Q: The target is an anti-sigma factor antagonist from Hydrogenophilales bacterium 28-61-23, possibly one domain of it: MQIKLEAAPNKAVLKLNGRFDFHSHRDFRTAYEDAMQETGVHEIVIDFQDVDYLDSSALGMLLLLREKSEAVGKTVSLTGLQGMVKQVLEIANFGKLFTVTG

The starting antibody Fv is: VH: QVQLVQSGAEVKKPGASVKVSCKASGYVFVVFPVNWVRQAPGQGLEWMGWILAIFDKTNYAQKVQGRVTMTADTSTSTAYMDLRSLRSDDTAVYYCARLDPDFPGGEGMEGAVWGQGTTVTVSS VL: DIVMTQTPLSLSVTPGQPASISCKSSQSLLNSYGYTSLYWYLQKPGQPPQLLIYEASNRASGVPDRFSGSGSGTDFTLKISRVEAEDVGIYYCMQGLQLPYTFGQGTKVEIK

The predicted pose of the binder on its target:
Amino acid sequence: MQIKLEAAPNKAVLKLNGRFDFHSHRDFRTAYEDAMQETGVHEIVIDFQDVDYLDSSALGMLLLLREKSEAVGKTVSLTGLQGMVKQVLEIANFGKLFTVTG
Amino acid sequence: QVQLVQSGAEVKKPGASVKVSCKASGYVFVVFPVNWVRQAPGQGLEWMGWILAIFDKTNYAQKVQGRVTMTADTSTSTAYMDLRSLRSDDTAVYYCARLDPDFPGGEGMEGAVWGQGTTVTVSS
Amino acid sequence: DIVMTQTPLSLSVTPGQPASISCKSSQSLLNSYGYTSLYWYLQKPGQPPQLLIYEASNRASGVPDRFSGSGSGTDFTLKISRVEAEDVGIYYCMQGLQLPYTFGQGTKVEIK
């Protein structure tokens, strides 16, 4: 999986590309930890527009991101949900845990 | 807090079945596999299998394949392990656990949480 | 299956003295991402196992710093710098690289 970080006022957008699975965890953690340390960033946005697959470890990584972000007073939003990714996140009821946009 | 609470001790005869329950709380149950591990008296730990509820996926250790069924009730966040055709060498303490080797880092994670154990005694 | 071999199987230690436990795997536990899928557990008398060390060398939350893990590839060591009475129990290494997950035979640590 490739990750592109885009800065915006008050938020960091992590654009994910490809398969979000166990093999992605190091790169994903590095990307969001960098965003989490920025004092001007209050919202971390995970963009799934170009993600075609995710597994249960990806869901666990999102839950860990949420826990760590809340610990430093930052929120996490999910956007670009489609296809299988949208269905999986609905089954896991992530709309109760994350702000879902787009 | 992440917690796994198991059903009580069972005494069974050879040829019977046992169903052990494991109620999870404090985490998103369907996302993480529930592993089952047993320990015969005076012996080490033996992994039996796991269930991943979100995809209704199971994997069983070869030694118990064909005799074990692992299920989950997502509405109660409860996993079950049903072991059939019991033999005396199935006498053990049965644990449910989140082992989470597929989720890197135990730091800030409660992924290695074990239930209190369920003693199953198989005797004629 | 990956065979996990612990030595010694039993260890009697004077309080305050160090202890060292070896775990050897039948194949490398290094995954394709550079992580070592080796875990250490302590099972205290009458209790379920509890995680001490993950990924060969990282202490789990709440584990005292007198516990340390080291090693790579197939050879791993758990060290206790000063054994205390509460450290009594059976120590297990576990590999999580591939199914079935497998444990060492256990090392019983007792106080003299």

Where do they meet?

A: On a mostly helical surface. Heavy CDR-H1 and CDR-H2 cover a hydrophobic patch including target L59, L63, V88 and A92. CDR-H3 reaches from target S56 and G60 to F22, H25 and R29, while light CDR-L1 meets target H23, H25 and R26. Numbering is sequential along each chain, and binder residues are marked heavy or light. All structures and binding outcomes here are computed, not measured.

Q: The first trial pairs heavy V28I with heavy M109F. The valine rests on target L63; the methionine has no stable contact. Should the pair go into affinity maturation?

A: No, it is predicted to undermine binding. No reliable pose emerges. Both substitutions add bulk, but their effects cannot be separated.

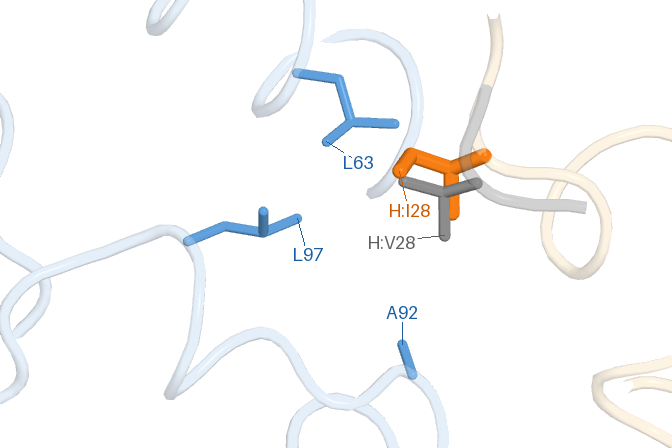
Heavy V28I near target L63, A92 and L97, with the old side chain gray, the new one orange and target residues blue. Dashes in these pictures mark polar contacts in a single prediction; the text goes by what most predictions agree on, which may be fewer bonds.

Q: Heavy P104 lies against target F22 and H25. Is heavy P104L an improvement over the running best?

A: Yes, a predicted improvement, and it is carried forward. Leucine contacts target G60 and M61 instead, so its longer hydrophobic side chain may find useful packing there in this version of the loop.

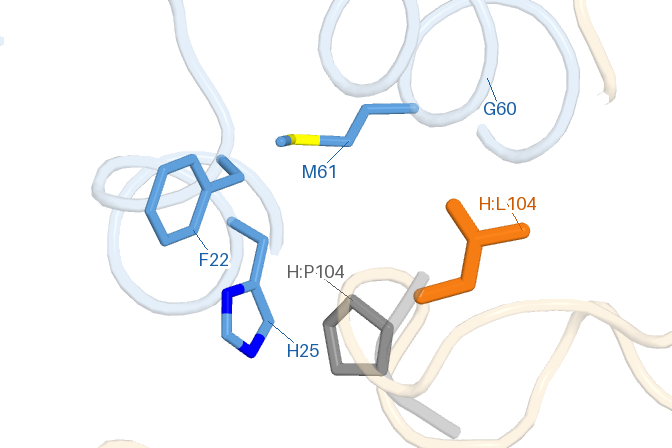
Heavy P104L with target F22, H25, G60 and M61.

Q: Heavy I54 touches target L59 and A92. What is the binding outcome of heavy I54F?

A: A large predicted reduction, with no dependable pose. A rigid aromatic ring probably fits this patch less well than the compact isoleucine.

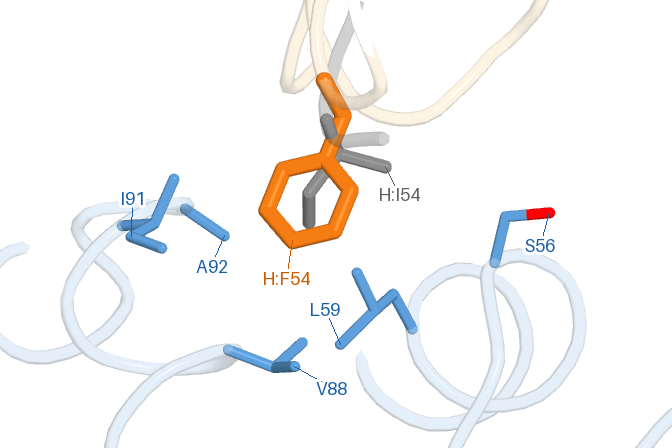
Heavy I54F with target L59, V88, I91 and A92.

Q: Light Y33 contacts target F22 and H23, hydrogen-bonds to H23, and has a backbone hydrogen bond with R26. Does light Y33E weaken or strengthen binding?

A: It strengthens predicted binding and joins the running best. Glutamate makes the same contacts, so they do not explain the gain. A negative charge may suit the neighborhood of target R26.

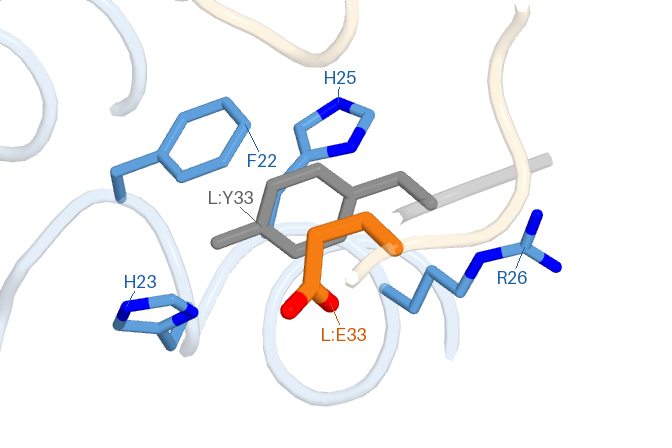
Light Y33E with target F22, H23, H25 and R26.

Q: Take heavy D102H with heavy E107D. The aspartate touches target F22; the glutamate hydrogen-bonds to target H25, forms a salt bridge with R29 and rests on L64. Does the variant lose or gain affinity?

A: It loses a great deal of predicted affinity, and its placement is uncertain. A shorter acid may struggle to reach target R29, but the histidine could equally be responsible.

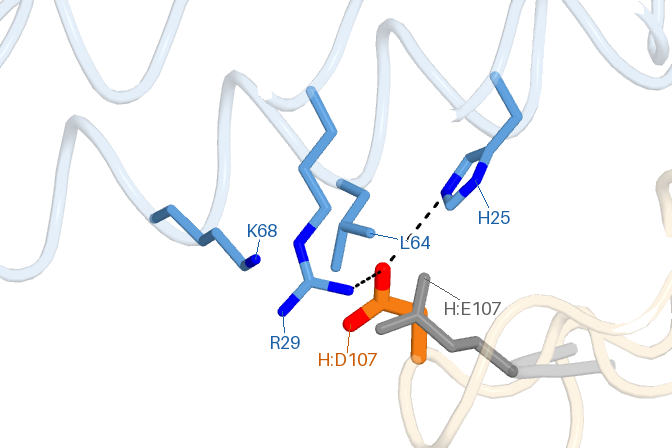
Heavy E107D with target H25, R29, L64 and K68.

Q: Light G34 only grazes target R26. With light G34N, is binding increased, decreased or unchanged?

A: Essentially unchanged in the prediction, so glycine stays. Asparagine also just brushes target R26, apparently adding little, while heavy I54 loses contact with target I91.

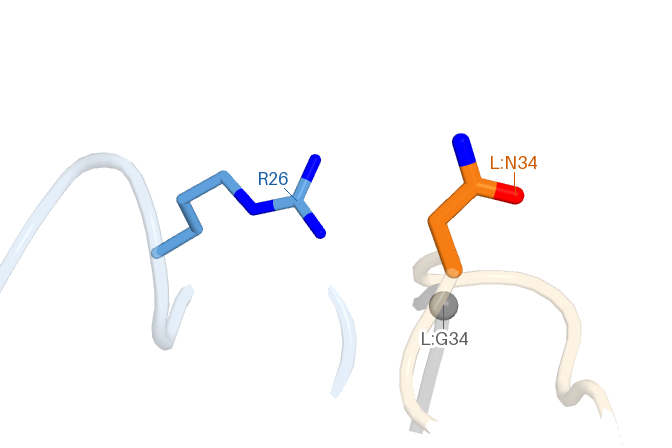
Light G34N with target R26.

Q: Heavy G105 makes marginal contact with target H25. Should heavy G105F go into affinity maturation?

A: No, it is expected to undermine binding severely. The model finds no convincing pose. The loop may need glycine's flexibility, or lack room for a ring.

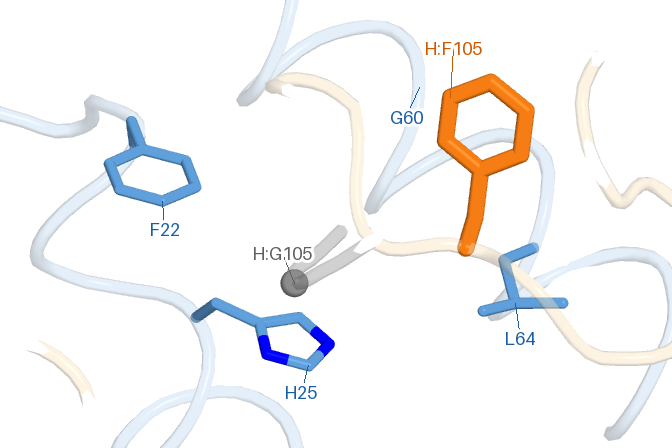
Heavy G105F, overlaid on the earlier design's pose, with target F22, H25, G60 and L64.

Q: Heavy V31 nestles against target L59, L63 and F94. Does heavy V31L improve on the running best?

A: No, it is a large predicted step backward, without a trustworthy pose. Leucine is also hydrophobic but reaches farther, which suggests a snug site where shape matters.

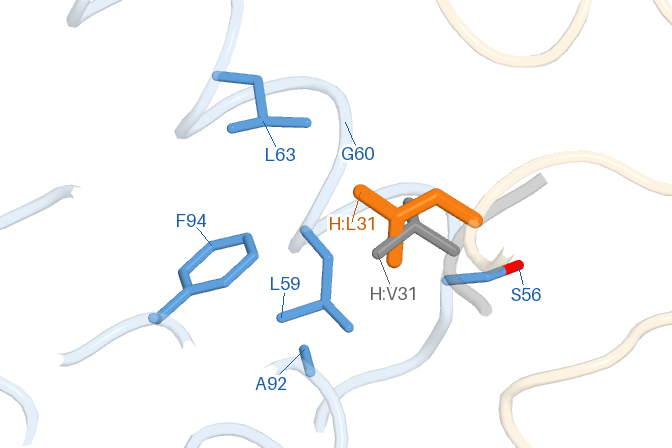
Heavy V31L with target L59, L63, A92 and F94.

Q: Light E33 holds its contacts with target F22, H23 and R26. What is the outcome of light E33S?

A: A reduction in predicted binding. Serine only skims target F22 and R26, and the hydrogen bonds disappear. Tyrosine and glutamate both make those bonds, so this position probably needs reach.

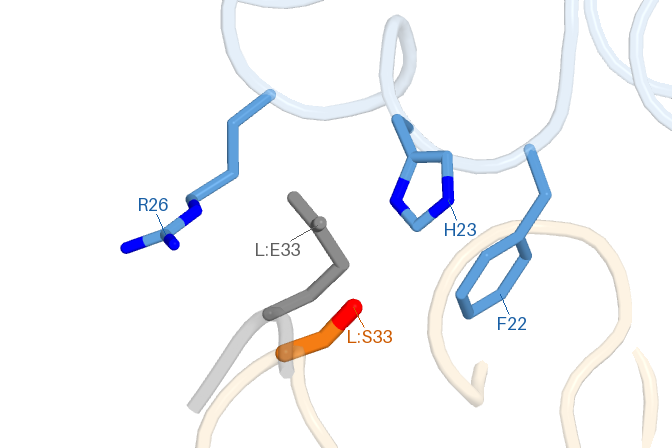
Light E33S with target F22, H23 and R26.

Q: Heavy F103 lies over target S56, S57 and G60, and heavy G105 is just within reach of target H25. Does heavy F103N with heavy G105V weaken or strengthen binding?

A: It greatly weakens predicted binding and leaves the pose unresolved. Asparagine gives up a flat surface suited to covering small residues, while valine may crowd or stiffen the loop. Either could account for it.

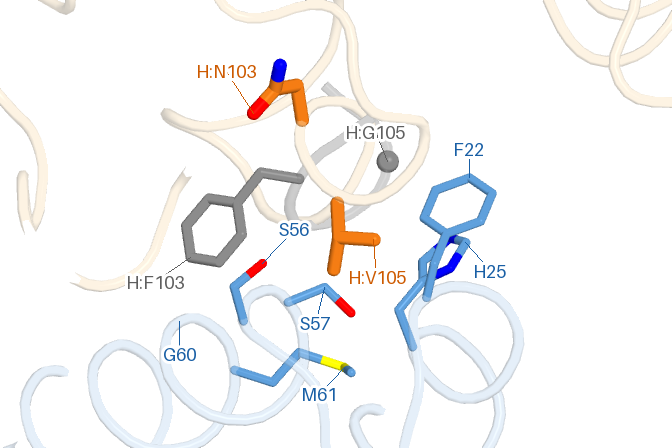
Heavy F103N and G105V with target F22, H25, S56, S57 and G60.

Q: Light N31 sits at the fringe of target F22. Does light N31Y lose or gain affinity?

A: It loses predicted affinity by a wide margin, with no reliable pose. Despite the aromatic neighbor, tyrosine may be too bulky here, or asparagine may help shape CDR-L1.

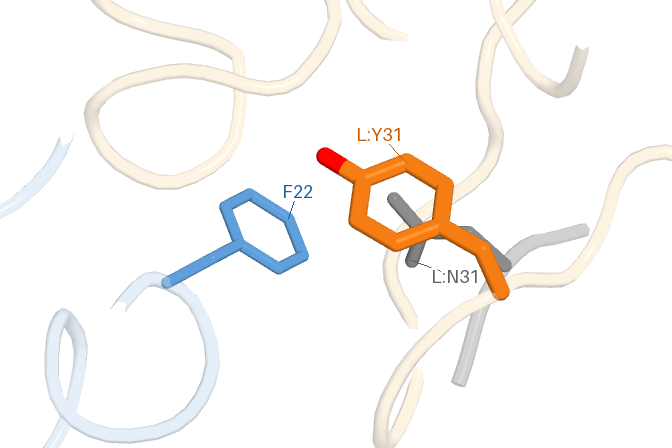
Light N31Y with target F22.

Q: Heavy E107 engages target H25, R29 and L64. How would you classify binding with heavy E107W?

A: Sharply decreased in the prediction, and the complex is uncertain. Tryptophan adds bulk and cannot form the salt bridge with target R29. Together with the aspartate variant, this suggests that both charge and length matter.

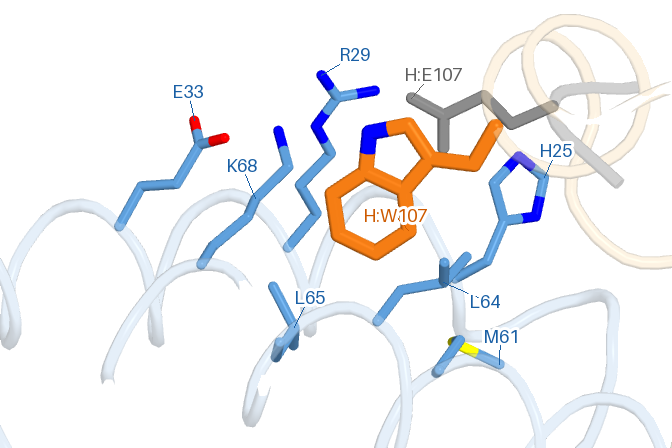
Heavy E107W with target H25, R29, L64 and K68.

Q: Heavy I54 now contacts target V88 and I91, and light S32 grazes target F22 and H23. Should heavy I54F with light S32T go into affinity maturation?

A: No, the pair is predicted to undermine binding badly, yielding no credible pose. Heavy I54F does similar damage alone, so it is the likely cause, and the threonine's effect remains unknown.

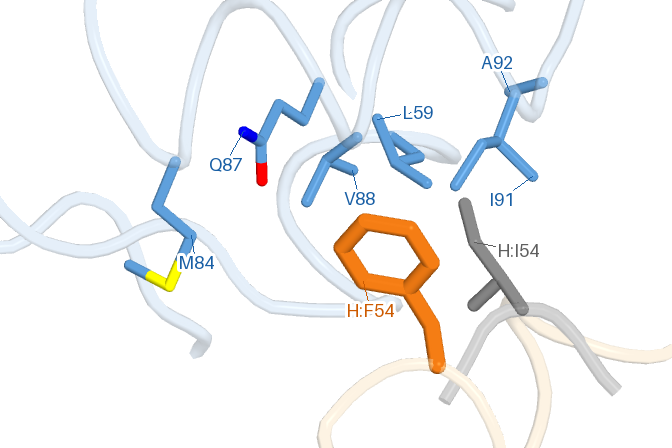
Heavy I54F with target L59, M84, V88, I91 and A92.

Q: Neither heavy G108 nor heavy G111 keeps in contact with the target. Is heavy G108V with heavy G111K an improvement?

A: Yes, a predicted improvement, and both are kept. Lysine forms a salt bridge with target E67, while valine has no lasting contact. Heavy D102 gains a backbone hydrogen bond with target S57, light S32 replaces light E33 in hydrogen-bonding to target H23, and heavy L104 leaves target G60. The charge pair is a plausible cause, but neither substitution is tested alone.

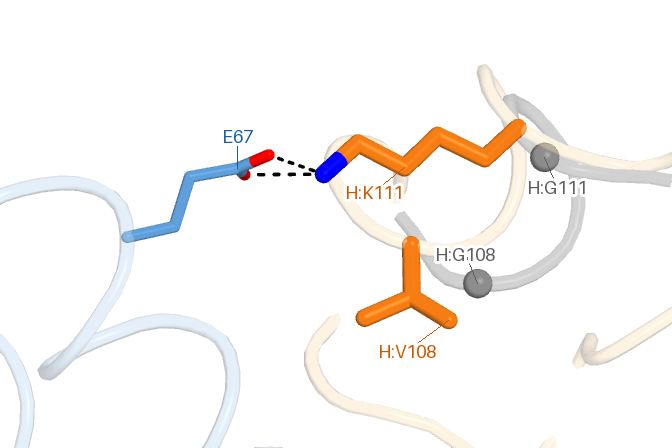
Heavy G108V and G111K with target E67.

Q: Heavy L104 now rests on target H25, with backbone hydrogen bonds to H25 and R29. What is the outcome of restoring proline with heavy L104P?

A: An improvement in predicted binding, and it is kept. Proline sits against target F22 and H25, retaining the backbone bond to H25. Heavy E107 gains contact with target K68 and light Y35 hydrogen-bonds to target H25, though heavy F55 leaves target S56. Leucine's earlier advantage probably depends on context: with its packing near target G60 gone, proline may brace the altered loop better.

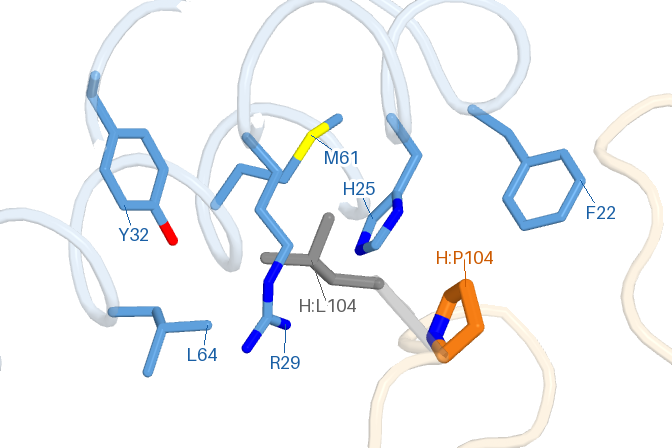
Heavy L104P with target F22, H25, R29, M61 and L64.

Q: Which design is best overall?

A: The one carrying heavy G108V, heavy G111K and light Y33E, with heavy P104 restored. It is predicted to bind far better than the start, through a confidently modelled interface: VH: QVQLVQSGAEVKKPGASVKVSCKASGYVFVVFPVNWVRQAPGQGLEWMGWILAIFDKTNYAQKVQGRVTMTADTSTSTAYMDLRSLRSDDTAVYYCARLDPDFPGGEVMEKAVWGQGTTVTVSS VL: DIVMTQTPLSLSVTPGQPASISCKSSQSLLNSEGYTSLYWYLQKPGQPPQLLIYEASNRASGVPDRFSGSGSGTDFTLKISRVEAEDVGIYYCMQGLQLPYTFGQGTKVEIK

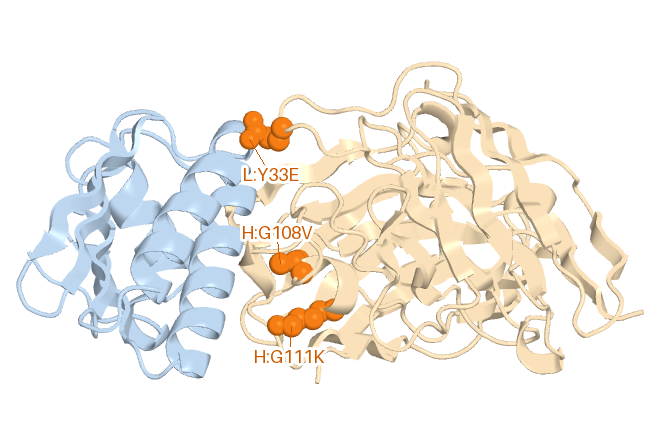
The final complex, with the target pale blue, the binder pale orange and side chains that differ from the start as orange spheres.

Q: What does this target want from a binder?

A: The predictions favor compact hydrophobic side chains on the patch around target L59, L63, V88, I91 and A92, especially heavy V31 and I54, flanked by heavy V28, V30, F32 and F55. Heavy F103 supplies a flat cover for target S56, S57 and G60, though it is never varied alone.

Around that core they favor complementary charges: heavy E107 between target R29 and K68, and heavy K111, introduced with heavy V108, facing target E67. Near target F22, H23, H25 and R26, they favor the long acidic light E33 alongside the hydrogen-bonding light S32 and Y35, with proline at heavy 104 in the final loop.

They argue against enlarging heavy V31 or I54, replacing heavy G105 or light N31 with an aromatic, shortening light E33 to serine, and trading heavy E107 for a bulky neutral residue.